Designing an antibody against a Pseudomonas prophage protein

The target is a Mu-like prophage FluMu N-terminal domain-containing protein from Pseudomonas, possibly just one domain of it. The binder is an antibody Fv with a heavy chain (HC) and a light chain (LC).

Target sequence: MTKIRALRQFSHYHAGSFDQFEVRVVKDEYAEALIGMGLAEDVDADPILKPEPEPEPEPEPEPTTPVDLEKKGSKK

Starting design: VH: EVQLVESGGGLVQPGGSLRLSCAASGYDLNIYLVHWVRQAPGKGLEWVGMIVFERGSERFNPNFKDRFTISADTSKNTAYLQMNSLRAEDTAVYYCATDSEESPQFAYWGQGTLVTVSS VL: DIQMTQSPSSLSASVGDRVTITCKSSQSLYTSLFGKNVLAWYQQKPGKAPKLLIYWASTLQSGVPSRFSGSGSGTDFTLTISSLQPEDFATYYCQQLYSQPFTFGQGTKVEIK

Folding the sequences together gives this model.
């Protein structure tokens, strides 16, 4: 099982639909396919592949979605 | 009415740098994958890399990783290709392209911008 | 990296001819996740950007004439033009998007005989 983050919205036969940036745990073979096609990234992989992007302002938020895996991705 | 417009191409000397832009209208690049592809004169197509706007995640064809970077400005709906340490073999037309909701294949392409690296 | 090999590199044909271009990949492009082969065909005319013709190996892009079709599975794929028209003289490329880096075939130039 691999925790992935979708890089854009898509749908497929076996897992239904993903919203952009939704995090979900999937079978390793599905993760490998999605990552290879550029549709997802491995959440626990090399941090350099993750953005530094959210130059997030610091504070705010909050929420925190608990880092715990696959809780709900947070789509808005 | 989706339009992608590349700009920033031109003549540059070897060892120089250049930044290309890909501006979109009619299409929100924040929710799609954005790719750069190049084509040397009289040659085939070569994938350079991609970026996901809001994450800033970039991926490259390994041939370019150390010299090129891809970035985005979400407020301007624009992607950038920064090219450093340019060589004559980097002479090409550079295209940006995006996927669509229907498939990951490159459904929309800009017209391209020519980069010429020559003394 | 997945290598993509097109055949022929060029061909000459007359208007009305049936044209077949093949594309072979160095490994299977089939993914059971989508039940599809992750291969695209593009048309490029001189001085223009490539235009998507076929995606998922056999699905015709909207607005593309029905004389174009894609077939094949696994490692062997074919683009067919059933009756060549004057506007079809161009260079055709296949591309795999099964895994990064996304590679193109070397192209097939279709010329008027």
């Amino acid at each position: 099982m691999t925790k992935i983050r979708a890089l854009r919205q898509f749908s497929h036969y076996h897992a239904g639909s993903f919203d952009q940036f939704e995090v979900r745990v999937v079978k390793d073979e599905y993760a490998e396919a999605l990552i290879g096609m550029g549709l997802a990234e491995d959440v626990d992989a090399d941090p350099i592949l993750k953005p530094e992007p959210e130059p997030e302002p610091e504070p705010e938020p909050e929420p925190t979605t608990p880092v715990d895996l696959e809780k709900k991705g947070s789509k808005k | 009415e989706v339009q992608l417009v590349e700009s920033g191409g031109g003549l540059v000397q070897p060892g120089g740098s250049l930044r290309l832009s890909c501006a979109a209208s009619g299409y929100d690049l924040n929710i799609y994958l954005v790719h750069w592809v190049r084509q040397a004169p009289g040659k085939g197509l070569e994938w350079v890399g991609m970026i996901v706007f809001e994450r800033g995640s970039e991926r490259f064809n390994p041939n370019f990783k150390d010299r090129f970077t891809i970035s985005a400005d979400t407020s301007k709906n624009t992607a950038y290709l920064q090219m450093n340490s340019l060589r004559a073999e980097d002479t090409a037309v550079y295209y940006c392209a995006t996927d669509s909701e229907e498939s990951p294949q490159f459904a929309y392409w800009g017209q391209g911008t020519l980069v010429t690296v020559s003394s | 990296d997945i290598q993509m090999t097109q055949s022929p590199s060029s061909l000459s044909a007359s208007v009305g001819d049936r044209v077949t271009i093949t594309c072979k990949s160095s490994q299977s492009l089939y993914t059971s996740l989508f039940g599809k082969n992750v291969l695209a065909w593009y048309q490029q005319k001189p001085g223009k950007a490539p235009k998507l013709l076929i995606y998922w190996a056999s699905t015709l892009q909207s607005g593309v004439p029905s004389r174009f079709s894609g077939s094949g599975s696994g490692t062997d794929f074919t683009l067919t033009i059933s009756s060549l028209q004057p506007e079809d003289f161009a260079t055709y490329y296949c591309q795999q998007l099964y895994s990064q880096p996304f590679t193109f075939g070397q192209g097939t130039k279709v010329e008027i005989k």

The site spans strands carrying Arg5, His12, Phe21 and Glu41, loop residues including Leu7, Arg8 and Leu39, and a helical stretch from Glu29 to Met37. Numbering is sequential along each chain, with no antibody scheme applied. Binder residues are marked HC or LC, and unmarked residues belong to the target.

All structures and binding effects here come from computational prediction, not from laboratory tests. Each variant is built on and compared with the working design, the best one so far.

1. Q: HC Glu54 in CDR-H2 rests on Phe21, while LC Gly35 (CDR-L1) grazes Tyr13 and LC Leu97 (CDR-L3) grazes Met37. Which direction does predicted binding move with HC E54Q, LC G35E and LC L97N? A: Upward, and this becomes the working design. HC Gln54 stays on Phe21 and LC Asn97 remains marginal, but LC Glu35 lies against His14 and hydrogen bonds to it. That new contact is a plausible source of the gain, though the three replacements are not tested separately.

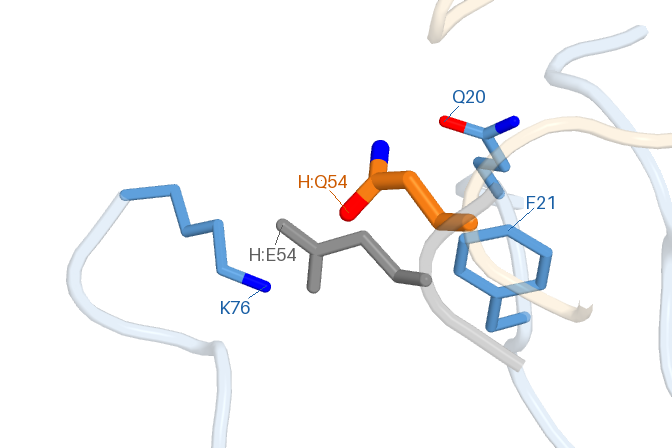
HC E54Q near Gln20 and Phe21, with the old side chain grey, the new one orange and target residues blue. Dashes in these pictures mark polar contacts in a single prediction; the description keeps to bonds found in a majority of the models.

2. Q: HC Arg55 in CDR-H2 touches Arg5 and Phe21 and forms a salt bridge with Glu41, and LC Phe102 in CDR-L3 sits on Met37. Do HC R55K and LC F102Y favour binding or disfavour it? A: Neither, the prediction suggests, so the working design stands. HC Lys55 keeps the salt bridge. LC Tyr102 hydrogen bonds to the backbone of Gly36, Met37 and Gly38, while LC Gln100 loses its bonds to Ile35 and Gly36. The trade may simply be even.

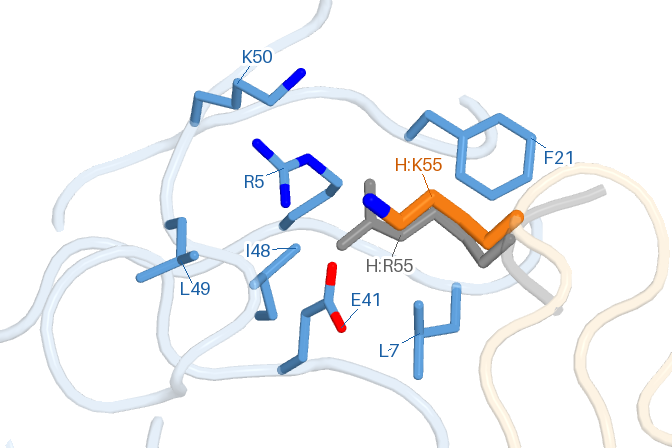
HC R55K with Arg5, Leu7, Phe21 and Glu41.

3. Q: Neither HC Tyr32 in CDR-H1 nor LC Lys36 in CDR-L1 makes steady contact. Do HC Y32G and LC K36E make the binder bind better? A: Yes, predicted binding goes up, and both are carried forward. LC Glu36 meets His12 with a hydrogen bond, and LC Phe34 gains Phe10 and Ala15. HC Gly32 makes little contact, but HC Tyr27 now bonds to Arg8 as two CDR-H3 serines let go. An acid probably suits the histidine better than lysine does, and removing the tyrosine ring may make room around Arg8.

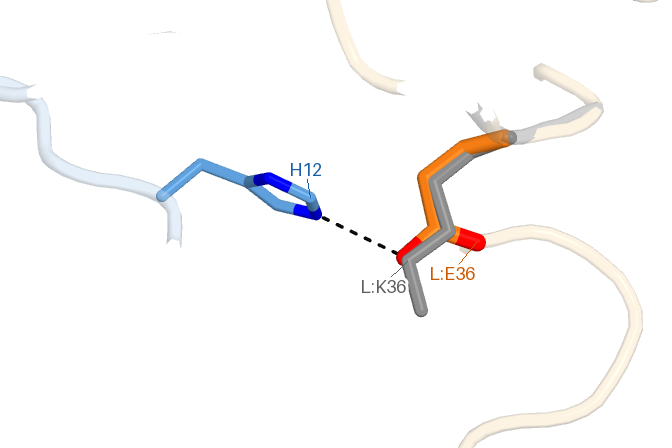
LC K36E beside His12, with the old binder overlaid on the new pose.

4. Q: HC Asp99 in CDR-H3 forms a salt bridge with Arg8, and LC Leu33 in CDR-L1 nestles against Ala15, Tyr30 and Leu34. Were the binder to carry HC D99T and LC L33R, how would it fare? A: Far worse in the prediction, so both are dropped. HC Thr99 hydrogen bonds to Arg8 but cannot balance its charge. LC Arg33 bonds to the Ala15 backbone, yet loses Leu34 and brings a positive charge close to Arg24. Either mismatch could be costly.

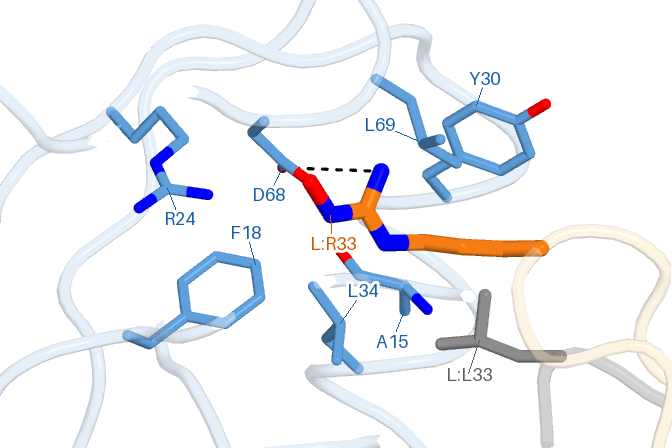
LC L33R among Ala15, Arg24, Tyr30 and Leu34.

5. Q: HC Val52 in CDR-H2 sits against Leu7 and Phe21, and LC Thr31 in CDR-L1 brushes Ala33. Which way does modelled binding move with HC V52G and LC T31L? A: Downward, and the working design is unchanged. LC Leu31 gains contact with Ala33 and Met37, but HC Gly52 has no side chain to offer. Uncovering the hydrophobic patch at Leu7 and Phe21 probably costs more than the leucine adds.

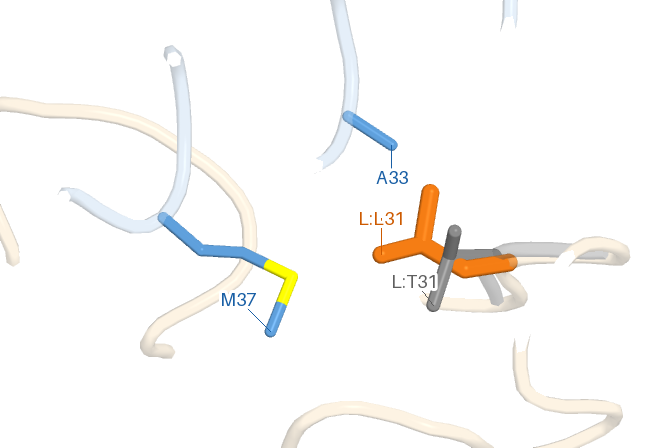
LC T31L next to Ala33 and Met37.

6. Q: HC Ile31 in CDR-H1 skims Arg8, Gln9 and Gln20, while LC Glu36 hydrogen bonds to His12. Do HC I31Y and LC E36Y favour binding or disfavour it? A: They are predicted to disfavour it and are set aside. HC Tyr31 gains nothing from its ring, and LC Tyr36 touches His12 without the hydrogen bond. The pose shifts, and HC Tyr27 releases Arg8. The missing polar contact at His12 may be part of the cost.

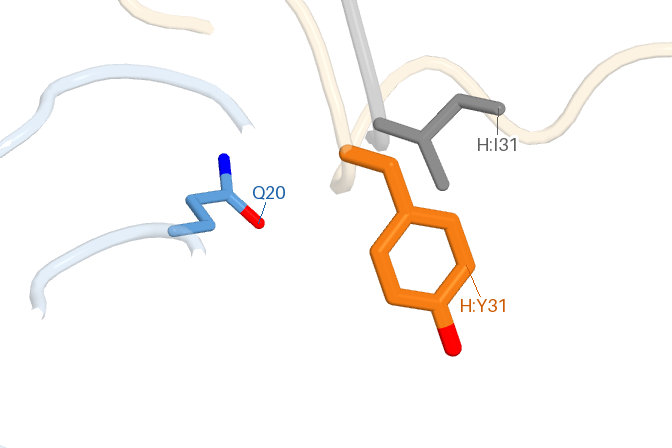
HC I31Y near Gln20, with the old binder overlaid on the new pose.

7. Q: HC Val52 covers Leu7 and Phe21, and LC Tyr98 in CDR-L3 lightly touches Gly36 and Met37. Do HC V52F and LC Y98N improve binding? A: No, the variant is predicted to bind worse and is not kept. HC Phe52 contacts Leu7 and Arg8 but leaves Phe21, while LC Asn98 stays peripheral. Both the glycine and phenylalanine variants lose this Phe21 contact, hinting that valine is a good size here.

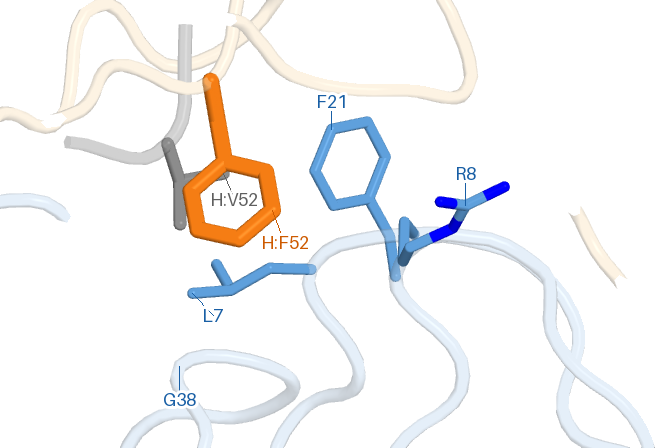
HC V52F with Leu7, Arg8, Phe21 and Gly38.

8. Q: HC Asp99 pairs with Arg8, HC Glu101 in CDR-H3 skirts Arg8 through Ser11, and LC Ser32 in CDR-L1 grazes Glu29 and Tyr30. How would a binder carrying HC D99K, HC E101S and LC S32W fare? A: It is expected to be far worse, so none is kept. LC Trp32 settles on Glu29 and Tyr30, HC Ser101 remains marginal, and LC Glu36 loses His12. HC Lys99 makes hydrogen bonds to Arg8 and Met37, but the salt bridge is gone. Removing two acids near Arg8 and adding a base is the likeliest problem.

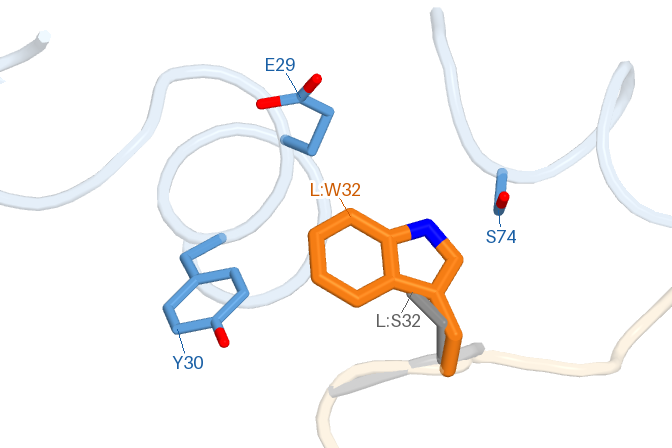
LC S32W by Glu29 and Tyr30, with the old binder overlaid on the new pose.

9. Q: HC Tyr27 in CDR-H1 hydrogen bonds to Arg8, and LC Glu36 does the same with His12. Where does predicted binding go with HC Y27D and LC E36L? A: Sharply downward, and the working design stays. HC Asp27 makes no steady contact, despite a charge that would suit arginine. LC Leu36 touches His12 but cannot hydrogen bond through its side chain. The pose shifts and HC Asn30 loses its bond to Gln20, so the cost may be spread over several polar contacts.

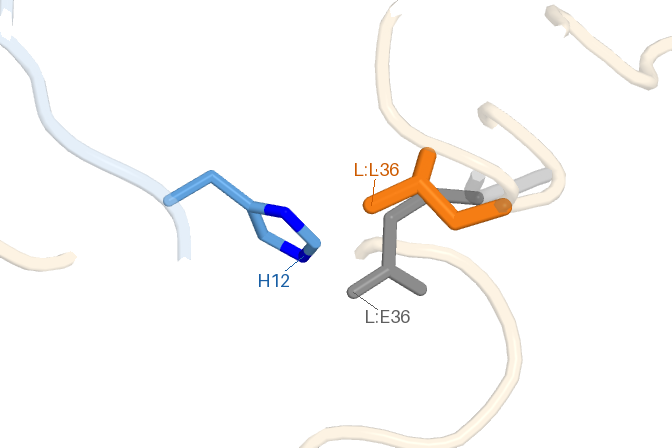
LC E36L beside His12, with the old binder overlaid on the new pose.

10. Q: HC Gly32 only brushes Arg8 and Gln20, and LC Gln100 in CDR-L3 hydrogen bonds to the backbone of Ile35 and Gly36. Do HC G32W and LC Q100N favour binding or disfavour it? A: They disfavour it in the model and are discarded. HC Trp32 presses on Arg8, and the bond from HC Tyr27 disappears. The shorter LC Asn100 keeps Gly36 but loses Ile35. Crowding at the arginine, reduced reach or both could be responsible.

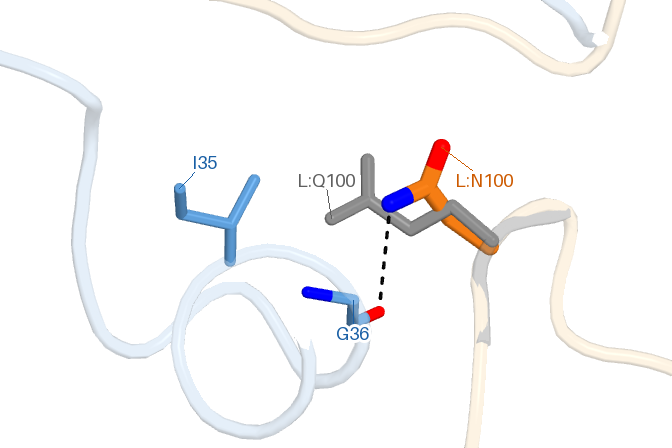
LC Q100N near Ile35 and Gly36, with the old binder overlaid on the new pose.

11. Q: HC Ile31 lies at the fringe of Arg8, Gln9 and Gln20, and HC Pro104 in CDR-H3 just reaches Met37 and Leu39. Do HC I31D and HC P104L strengthen binding? A: Yes, predicted binding rises, giving a new working design. HC Leu104 fits against Phe10 and Leu39, which plausibly buries more hydrophobic surface. HC Asp31 makes only slight contact, though its charge may help near Arg8. HC Leu33 loses its contact with that arginine.

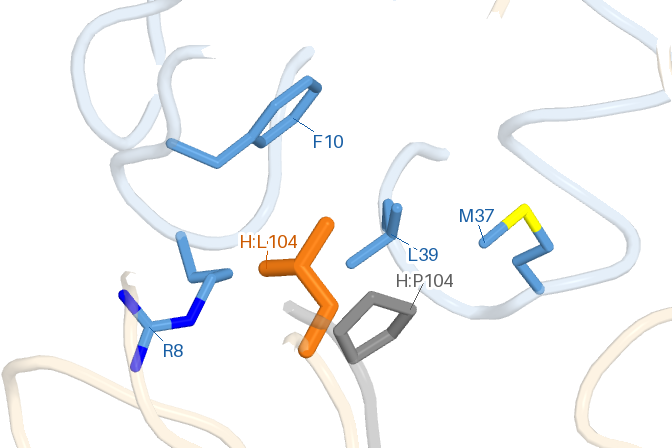
HC P104L among Arg8, Phe10, Met37 and Leu39.

12. Q: HC Asn30 in CDR-H1 has a backbone hydrogen bond to Gln20, HC Gln54 rests on Phe21, and LC Leu33 touches Ala15, Tyr30 and Leu34. Were the binder to carry HC N30S, HC Q54E and LC L33I, how would it fare? A: Likely on par with the working design, which the prediction leaves in place. The pose shifts, but all those contacts survive, and LC Ile33 adds a backbone hydrogen bond with Ala15. Similar side chains seem to do similar jobs.

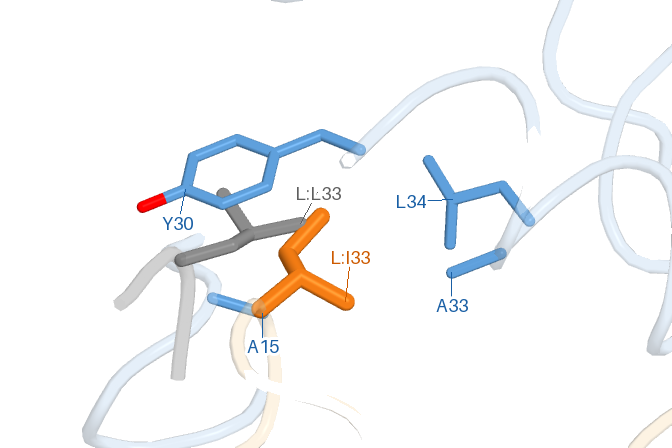
LC L33I with Ala15, Tyr30, Ala33 and Leu34.

13. Q: HC Gln54 is again on Phe21, and LC Leu33 on Ala15, Tyr30 and Leu34. Which direction does predicted binding move with just HC Q54E and LC L33I? A: Nowhere; it stays flat, and neither is adopted. The packing holds and the Ala15 bond reappears. Restoring glutamate at HC 54 has no evident cost, which suggests that the first variant owes its gain to the LC replacements.

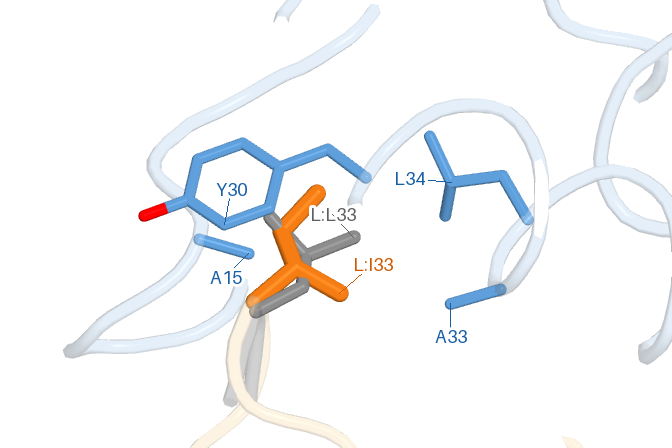
LC L33I near Ala15, Tyr30 and Leu34, with the old binder overlaid on the new pose.

14. Q: HC Asn30 bonds to Gln20, while HC Phe106 in CDR-H3 has no steady contact. Do HC N30S and HC F106L favour binding or disfavour it? A: Neither, by prediction, so nothing is carried forward. HC Ser30 keeps the backbone bond, and HC Leu106 stays off the target. HC Tyr27 loses its bond to Arg8, so that bond alone seems dispensable.

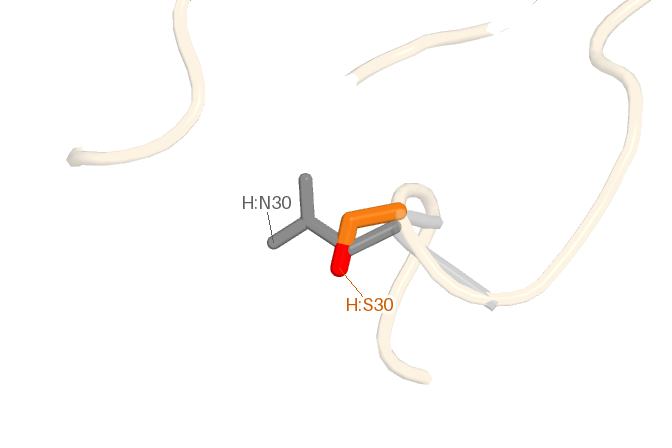
HC N30S, with no target residue close enough to be drawn.

15. Q: LC Leu33 lies on Ala15, Tyr30 and Leu34, and LC Thr59 in CDR-L2 makes no steady contact. Do LC L33I and LC T59S make the binder bind better? A: No, predicted binding stays about the same, and the working design stands. LC Ser59 remains away from the target, and LC Ile33 again keeps the packing and bonds to Ala15. This patch appears to accept either hydrophobic isomer.

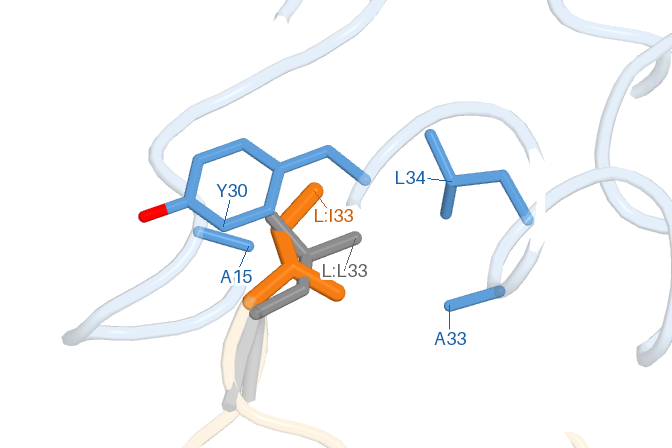
LC L33I against Ala15, Tyr30, Ala33 and Leu34.

The best design overall is variant 11, which carries HC I31D, Y32G, E54Q and P104L with LC G35E, K36E and L97N. It is predicted to bind far better than the starting design, and its interface is modelled with confidence.

Final design: VH: EVQLVESGGGLVQPGGSLRLSCAASGYDLNDGLVHWVRQAPGKGLEWVGMIVFQRGSERFNPNFKDRFTISADTSKNTAYLQMNSLRAEDTAVYYCATDSEESLQFAYWGQGTLVTVSS VL: DIQMTQSPSSLSASVGDRVTITCKSSQSLYTSLFEENVLAWYQQKPGKAPKLLIYWASTLQSGVPSRFSGSGSGTDFTLTISSLQPEDFATYYCQQNYSQPFTFGQGTKVEIK

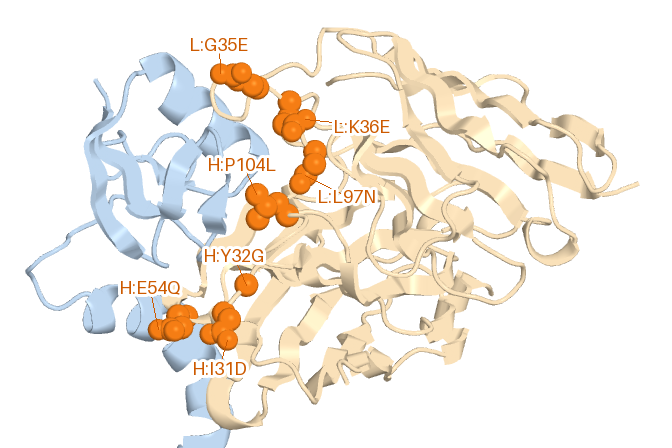
The final complex, with the target pale blue, the binder pale orange and side chains that differ from the start as orange spheres.

So what does this target want? Every variant combines replacements, so lessons about single positions are inferences. The predictions favour a hydrophobic centre: LC Phe34, Val38, Trp56 and Phe102 around Met37, HC Leu104 on Phe10 and Leu39, leucine or isoleucine at LC 33, and a compact HC Val52 on Leu7 and Phe21.

Around that centre, they favour matched polar partners. HC Asp99 pairs with Arg8, arginine or lysine at HC 55 pairs with Glu41 (as does HC Arg59), and LC Gln100 reaches the backbone of Ile35 and Gly36. Glutamates at LC 35 and 36 accompany gains near His14 and His12, although their hydrogen bonds are not steady features of the final model.

The predictions argue against losing the acid at HC 99, putting arginine at LC 33, swapping LC Glu36 for leucine or tyrosine, placing a large ring at HC 32, or making HC 52 much smaller or larger.